The target is chromosome segregation protein ParM: MNKKNRLSKNQKDALFILALLESKNKTNPVAVTKVRSMVESTRAGVLDPSNFRKGIHMLASRGLIEVGRYKDLSLAMKLTSLGRHDAAKIYRERTGEQLDIKNTEDEQITIFDNKEGLHHDI

The starting nanobody, numbered sequentially along its chain: EVQLVESGGGLVQPGGSLRLSCAASGYTSSISTMGWYRQAPGKGREFVAAINRGGATDYADSVKGRFTISRDNSKNTVYLQMNSLRAEDTAVYYCAATGESNIFTYYWGQGTQVTVSS

Modelled complex:
Amino acid sequence: MNKKNRLSKNQKDALFILALLESKNKTNPVAVTKVRSMVESTRAGVLDPSNFRKGIHMLASRGLIEVGRYKDLSLAMKLTSLGRHDAAKIYRERTGEQLDIKNTEDEQITIFDNKEGLHHDI
Amino acid sequence: EVQLVESGGGLVQPGGSLRLSCAASGYTSSISTMGWYRQAPGKGREFVAAINRGGATDYADSVKGRFTISRDNSKNTVYLQMNSLRAEDTAVYYCAATGESNIFTYYWGQGTQVTVSS
């Protein structure tokens, strides 16, 4: 996907919310309606549900998120690796802080972590 | 393990109607929802309509009021009735199903061409 595509304000806000949730160690899929509610809370305003949902589908077509459907047809979303980079940029622009994007590396084996073993020579 | 076969595509004039069918076979008890997506030349795949086991439906705004998704519980088949067709509805239409165990896992049919042209 070409990086020259412009994101709408709703799309940027959705990515920001997903980044915020990941910064709080929540990488599980999130209901689209919950993300919309959180965006509404940050703006103290009401969003058009249909327009918001259209923006979410467009994020998915660009490969920035994945969209799934629960049994009741409600939509769920989560960041892709590509989308996480865009979300991290937005997070820094709005908060001045770097997002820790080590979620995909949570289980990275680090020599300094105890791998256990009563045998130090392993 | 799940197979989806679309039928019913074709050439139709603007303002016309067309009915698509999608038959599911294989381990159909693993299917949670079914629906339709479409892909026009040079564009990404676009959501059109979805239906769950209970018969609840969802539609893209661009097709509301013109398209109707339905299902025949006895045949594991979903239908898309397309009315008031427009040139911009021209696309390959794909049947899709989602699994119960992973809502991001999609099964896809081969697609059926719909062309709206005078």

All structures and binding outcomes here are computer predictions, not measurements.

The first variant, N52Y, is predicted to bind far more weakly than the starting design. The binder's Asn52, in CDR2, hydrogen bonds to the backbone of target Lys71 and rests against Leu73. With tyrosine there is no reliable bound pose, plausibly because the ring cannot fit where a short amide reaches the backbone.

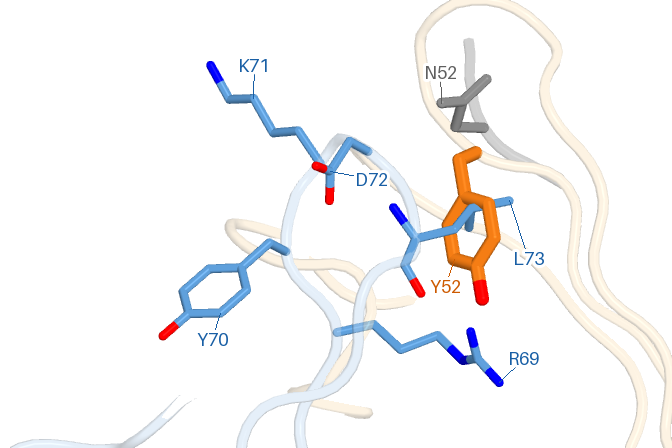
N52Y overlaid on the earlier pose near target Lys71 and Leu73, with the old side chain gray, the new one orange and target residues blue. Only one of the repeated predictions is pictured each time, with dashes for its possible hydrogen bonds; the text follows the consensus of the predictions, so the two can differ.

With N52R/I103L, predicted affinity decreases sharply, and the complex is too uncertain to interpret. Besides replacing Asn52, this reshapes CDR3's Ile103, which lies along target Gly68, Arg69 and Tyr70. Either substitution could be responsible.

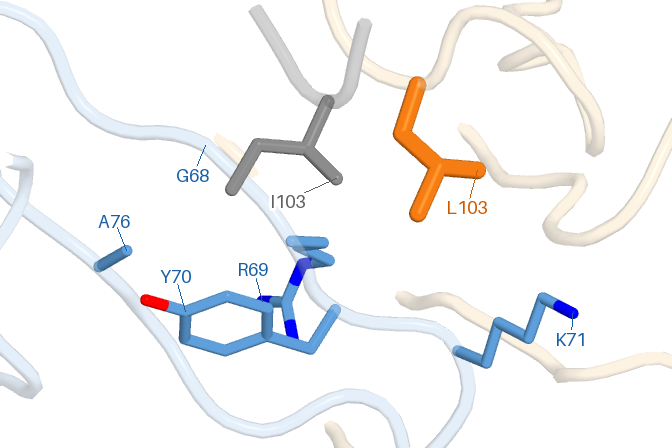
I103L overlaid on the earlier pose, beside target Gly68, Arg69 and Tyr70.

N52G/T98F ranks lower than the start. Glycine loses the hydrogen bond to target Lys71 and only grazes Leu73, while CDR3 position 98 trades a marginal contact with target Arg69 for one with Val67. The lost bond is the likelier cost, even though binder Asp58 gains a salt bridge to target Arg53.

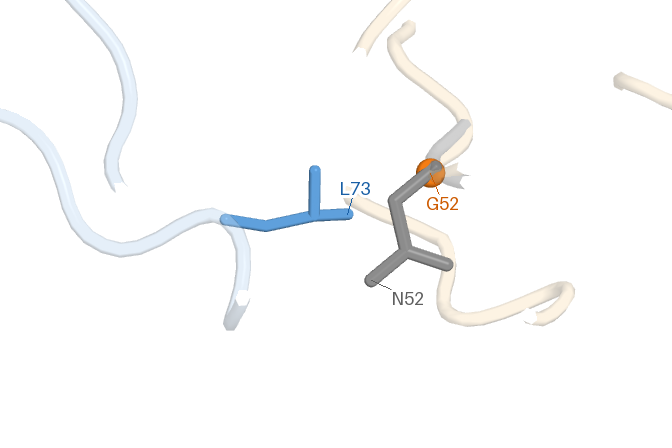
N52G near target Leu73, with the old binder overlaid on the new pose.

T33I is predicted to bind more tightly and becomes the best design so far. In CDR1, threonine contacts only target Leu73, whereas isoleucine also reaches Arg69 and Lys71. Both charged residues have long hydrocarbon stems, which probably suit a nonpolar neighbour. Binder Asp58 also picks up the salt bridge to target Arg53.

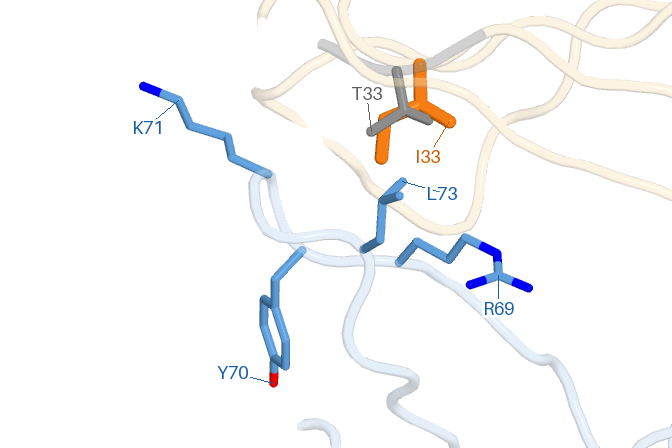
T33I among target Arg69, Tyr70, Lys71 and Leu73.

Adding T57L/D58W to that design has a strongly negative predicted effect, leaving no dependable pose. In CDR2, Thr57 only brushes target Leu73, but Asp58 pairs with both Arg53 and Arg69. Exchanging that carboxylate for a bulky indole is the more obvious suspect.

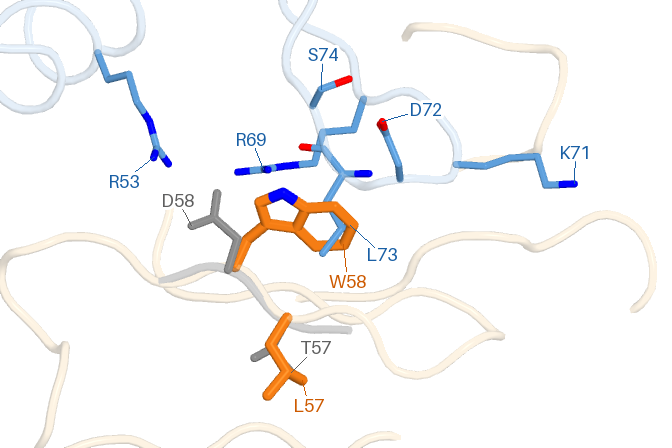
T57L/D58W overlaid on the earlier pose, near target Arg53, Arg69 and Leu73.

I33F/A56S ranks far lower than the best design so far. Phe33 keeps target Arg69 and Leu73 but loses Lys71, and the binder's framework Lys64 ends up near the like-charged target Arg53. CDR2 position 56 hardly contacts Leu73 either way, so an oversized ring at 33 seems the likelier cause.

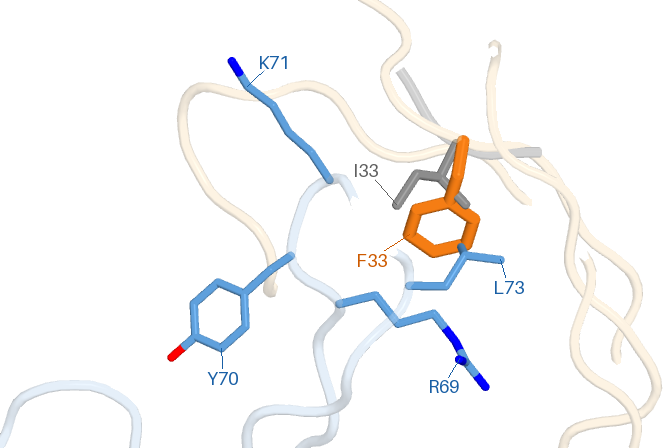
I33F beside target Arg69, Lys71 and Leu73.

D58Y is predicted to bind much worse. Tyrosine cannot replace the aspartate's salt bridges to target Arg53 and Arg69, and the model finds no convincing placement for the binder. An aromatic residue at 58 is therefore damaging even with Thr57 intact.

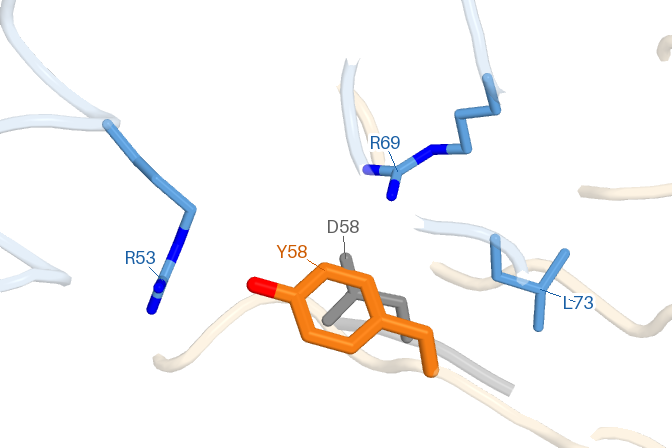
D58Y with target Arg53, Arg69 and Leu73.

For N52D/F104E, predicted affinity decreases steeply and no trustworthy pose emerges. CDR3's Phe104 covers target Pro29, Glu66 to Gly68 and Ala76 to Lys78. Glutamate would give up that broad packing and bring negative charge near Glu66, while aspartate at 52 removes the amide's hydrogen bond donor. Both may contribute.

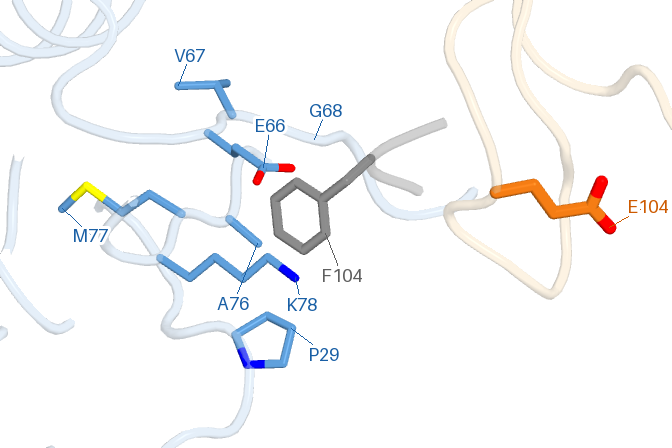
F104E overlaid on the earlier pose, near target Pro29, Glu66, Ala76 and Lys78.

G54S/N102G ranks higher, and both substitutions are carried forward. Neither position, in CDR2 and CDR3 respectively, holds a lasting target contact before or after. Binder Ile103, however, gains target Pro29 and a backbone-to-backbone hydrogen bond with Arg69, while binder Glu100 loses its packing against Lys71, and Phe104 loses Ala76 and Met77. Glycine may let CDR3 settle against the target strand, though its effect cannot be separated from the serine's.

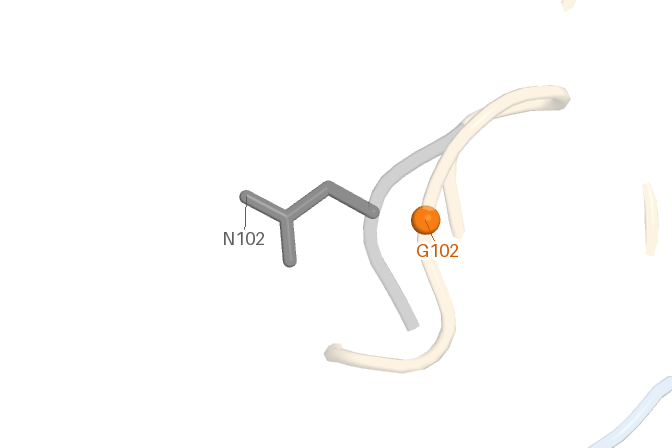
N102G, with no target residue close enough to draw.

A56R/T105G is predicted to bind far more weakly than this new design, with no well-defined pose. Binder Ala56 only skims target Leu73, and CDR3's Thr105 has no stable partner, so lost contacts do not explain the result. Another glycine might leave the loop too flexible.

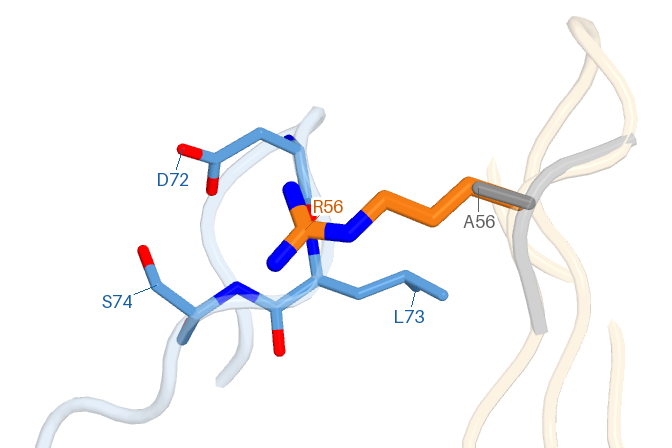
A56R overlaid on the earlier pose, near target Asp72, Leu73 and Ser74.

With T105P/Y106R, predicted affinity increases, making this the best design so far. Neither outgoing CDR3 residue engages the target steadily at this stage. Arg106 now forms a salt bridge with target Glu66, and Pro105 lightly touches Val67. The charge pair is an appealing explanation, but proline may also help by stiffening the loop.

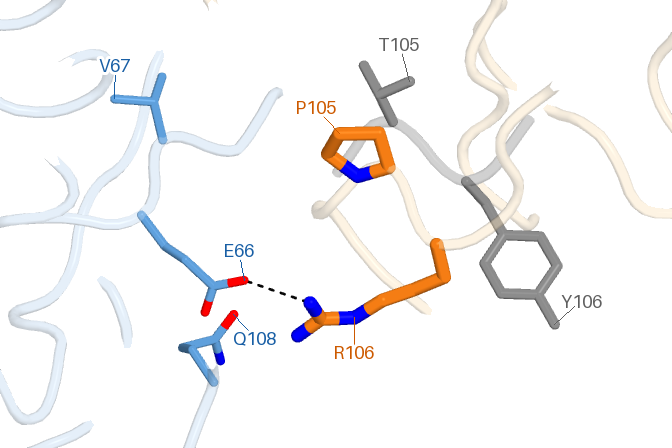
T105P/Y106R beside target Glu66 and Val67.

The predicted effect of A56R/R106W is negative. Arg56 makes fuller contact with target Leu73 than alanine does, but Trp106 loses the bridge to Glu66 and finds no replacement. The extra packing apparently fails to make up for the missing charge pair.

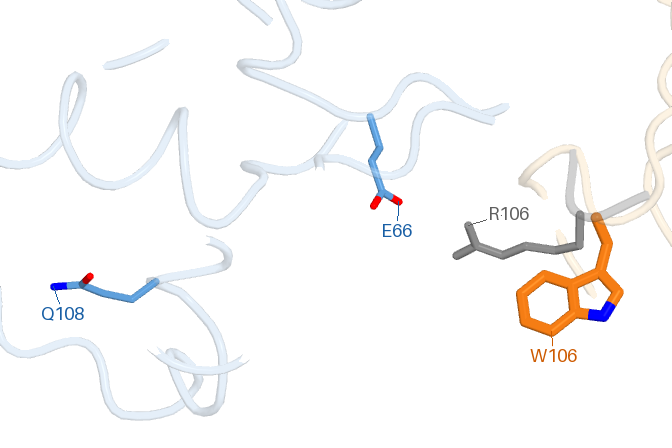
R106W near target Glu66 and Gln108.

E100W/R106T ranks lower. It removes the CDR3 salt bridges from Glu100 to target Lys71 and from Arg106 to target Glu66. Trp100 hydrogen bonds to Lys71 through its own backbone, while Thr106 has no consistent contact. Either lost bridge could account for the decline.

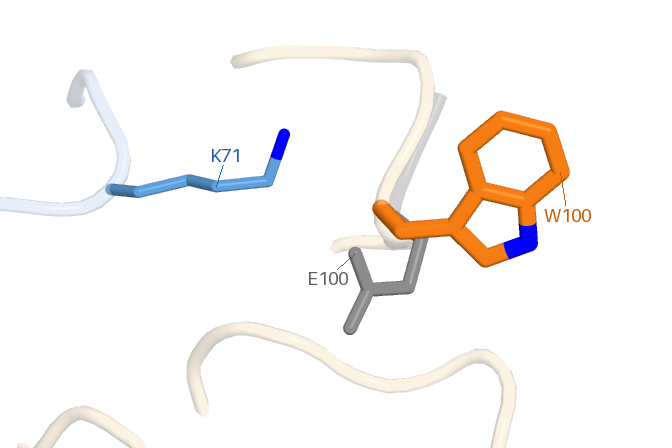
E100W next to target Lys71.

D58P is predicted to bind worse. Proline sits against target Arg69 and Leu73 but forms neither of the aspartate's salt bridges, and binder Ala50 loses contact with Arg69. The penalty is milder than for tyrosine, suggesting that both charge and size matter here.

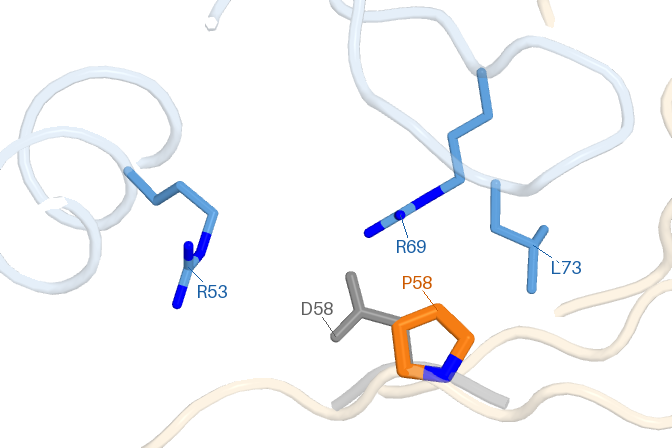
D58P among target Arg53, Arg69 and Leu73.

Predicted affinity decreases greatly with D58Q/R106L. Neutral Gln58 contacts target Leu73 in place of the arginines, and Leu106 cannot pair with target Glu66. Binder Ala50 also loses Arg69, and Glu100 loses its bridge to Lys71. Breaking charge pairs across so much of the site probably explains the size of the drop.

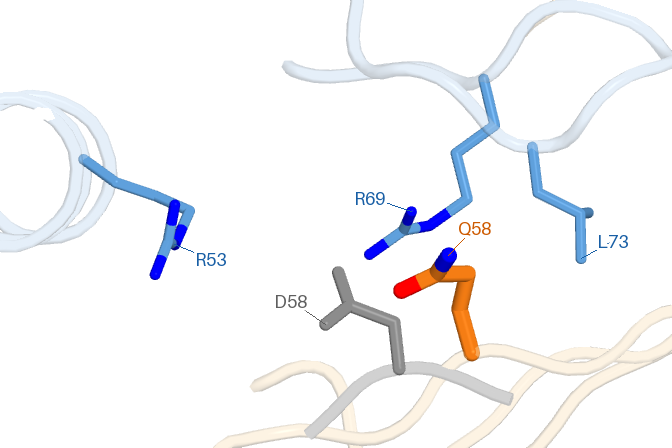
D58Q with target Arg53, Arg69 and Leu73.

I33L/A56S is predicted to bind more weakly. Leucine meets target Arg69 and Leu73 just as isoleucine now does, and position 56 stays peripheral, but binder Ala50 no longer packs against Arg69. Isoleucine's branching may fit better, although Ser56 accompanies both Leu33 and Phe33 and could share the blame.

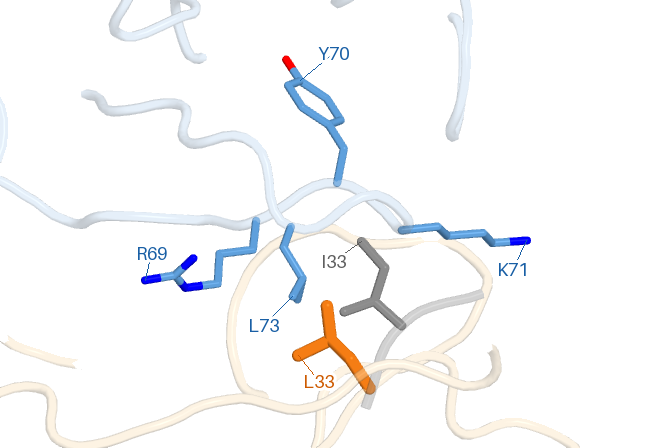
I33L beside target Arg69 and Leu73.

A56W/I103N ranks far lower and yields no credible complex. Binder Ile103 nestles against target Pro29, Gly68, Arg69 and Tyr70, with its backbone bonded to Arg69. Polar asparagine probably suits that spot poorly, and tryptophan may be too large where Ala56 just reaches target Leu73.

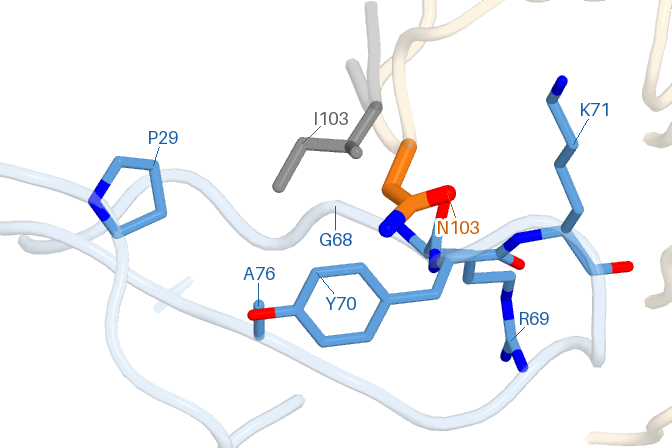
I103N overlaid on the earlier pose, near target Pro29, Gly68, Arg69 and Tyr70.

The best design overall carries T33I/G54S/N102G/T105P/Y106R, has a confidently modelled interface and is predicted to bind far better than the start: EVQLVESGGGLVQPGGSLRLSCAASGYTSSISIMGWYRQAPGKGREFVAAINRSGATDYADSVKGRFTISRDNSKNTVYLQMNSLRAEDTAVYYCAATGESGIFPRYWGQGTQVTVSS

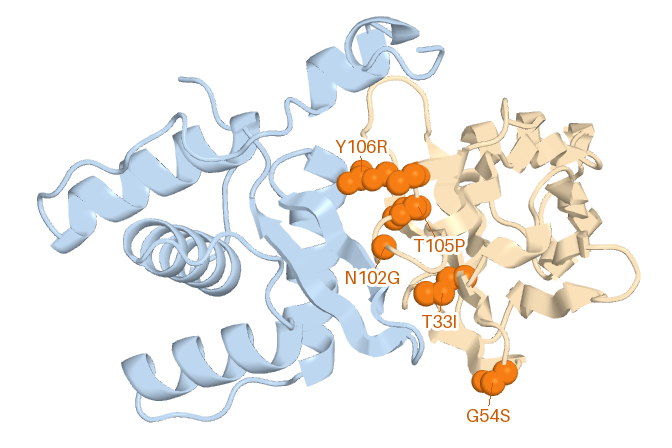
The final complex, with the target pale blue, the binder pale orange and side chains that differ from the start as orange spheres.

Against ParM, the predictions favor close packing along the target's Glu66 to Leu73 stretch, surrounded by complementary charges. The packing comes from a branched hydrophobic Ile33 on target Arg69 and Leu73, and from Ile103 and aromatic Phe104 on the strand and Pro29. Binder Ala50 and framework Phe47 also lean on Arg69, though neither is varied. Position 52 appears to need asparagine's small amide for the backbone of target Lys71.

Among the charges, the clearest preference is for aspartate at 58, facing target Arg53 and Arg69. Arg106 opposite target Glu66 and Glu100 opposite Lys71 also look favorable, on evidence from paired substitutions only. Framework Asp61 adds untested contacts with target Ser50 and Lys54. Ser54, Gly102 and Pro105 belong to improved variants despite little or no contact, perhaps through loop shape.

The predictions argue against aromatic residues at 52 and 58, and probably at 33. They also disfavor variants that put polar side chains at 103 or 104, or that trade a salt bridge for a neutral residue.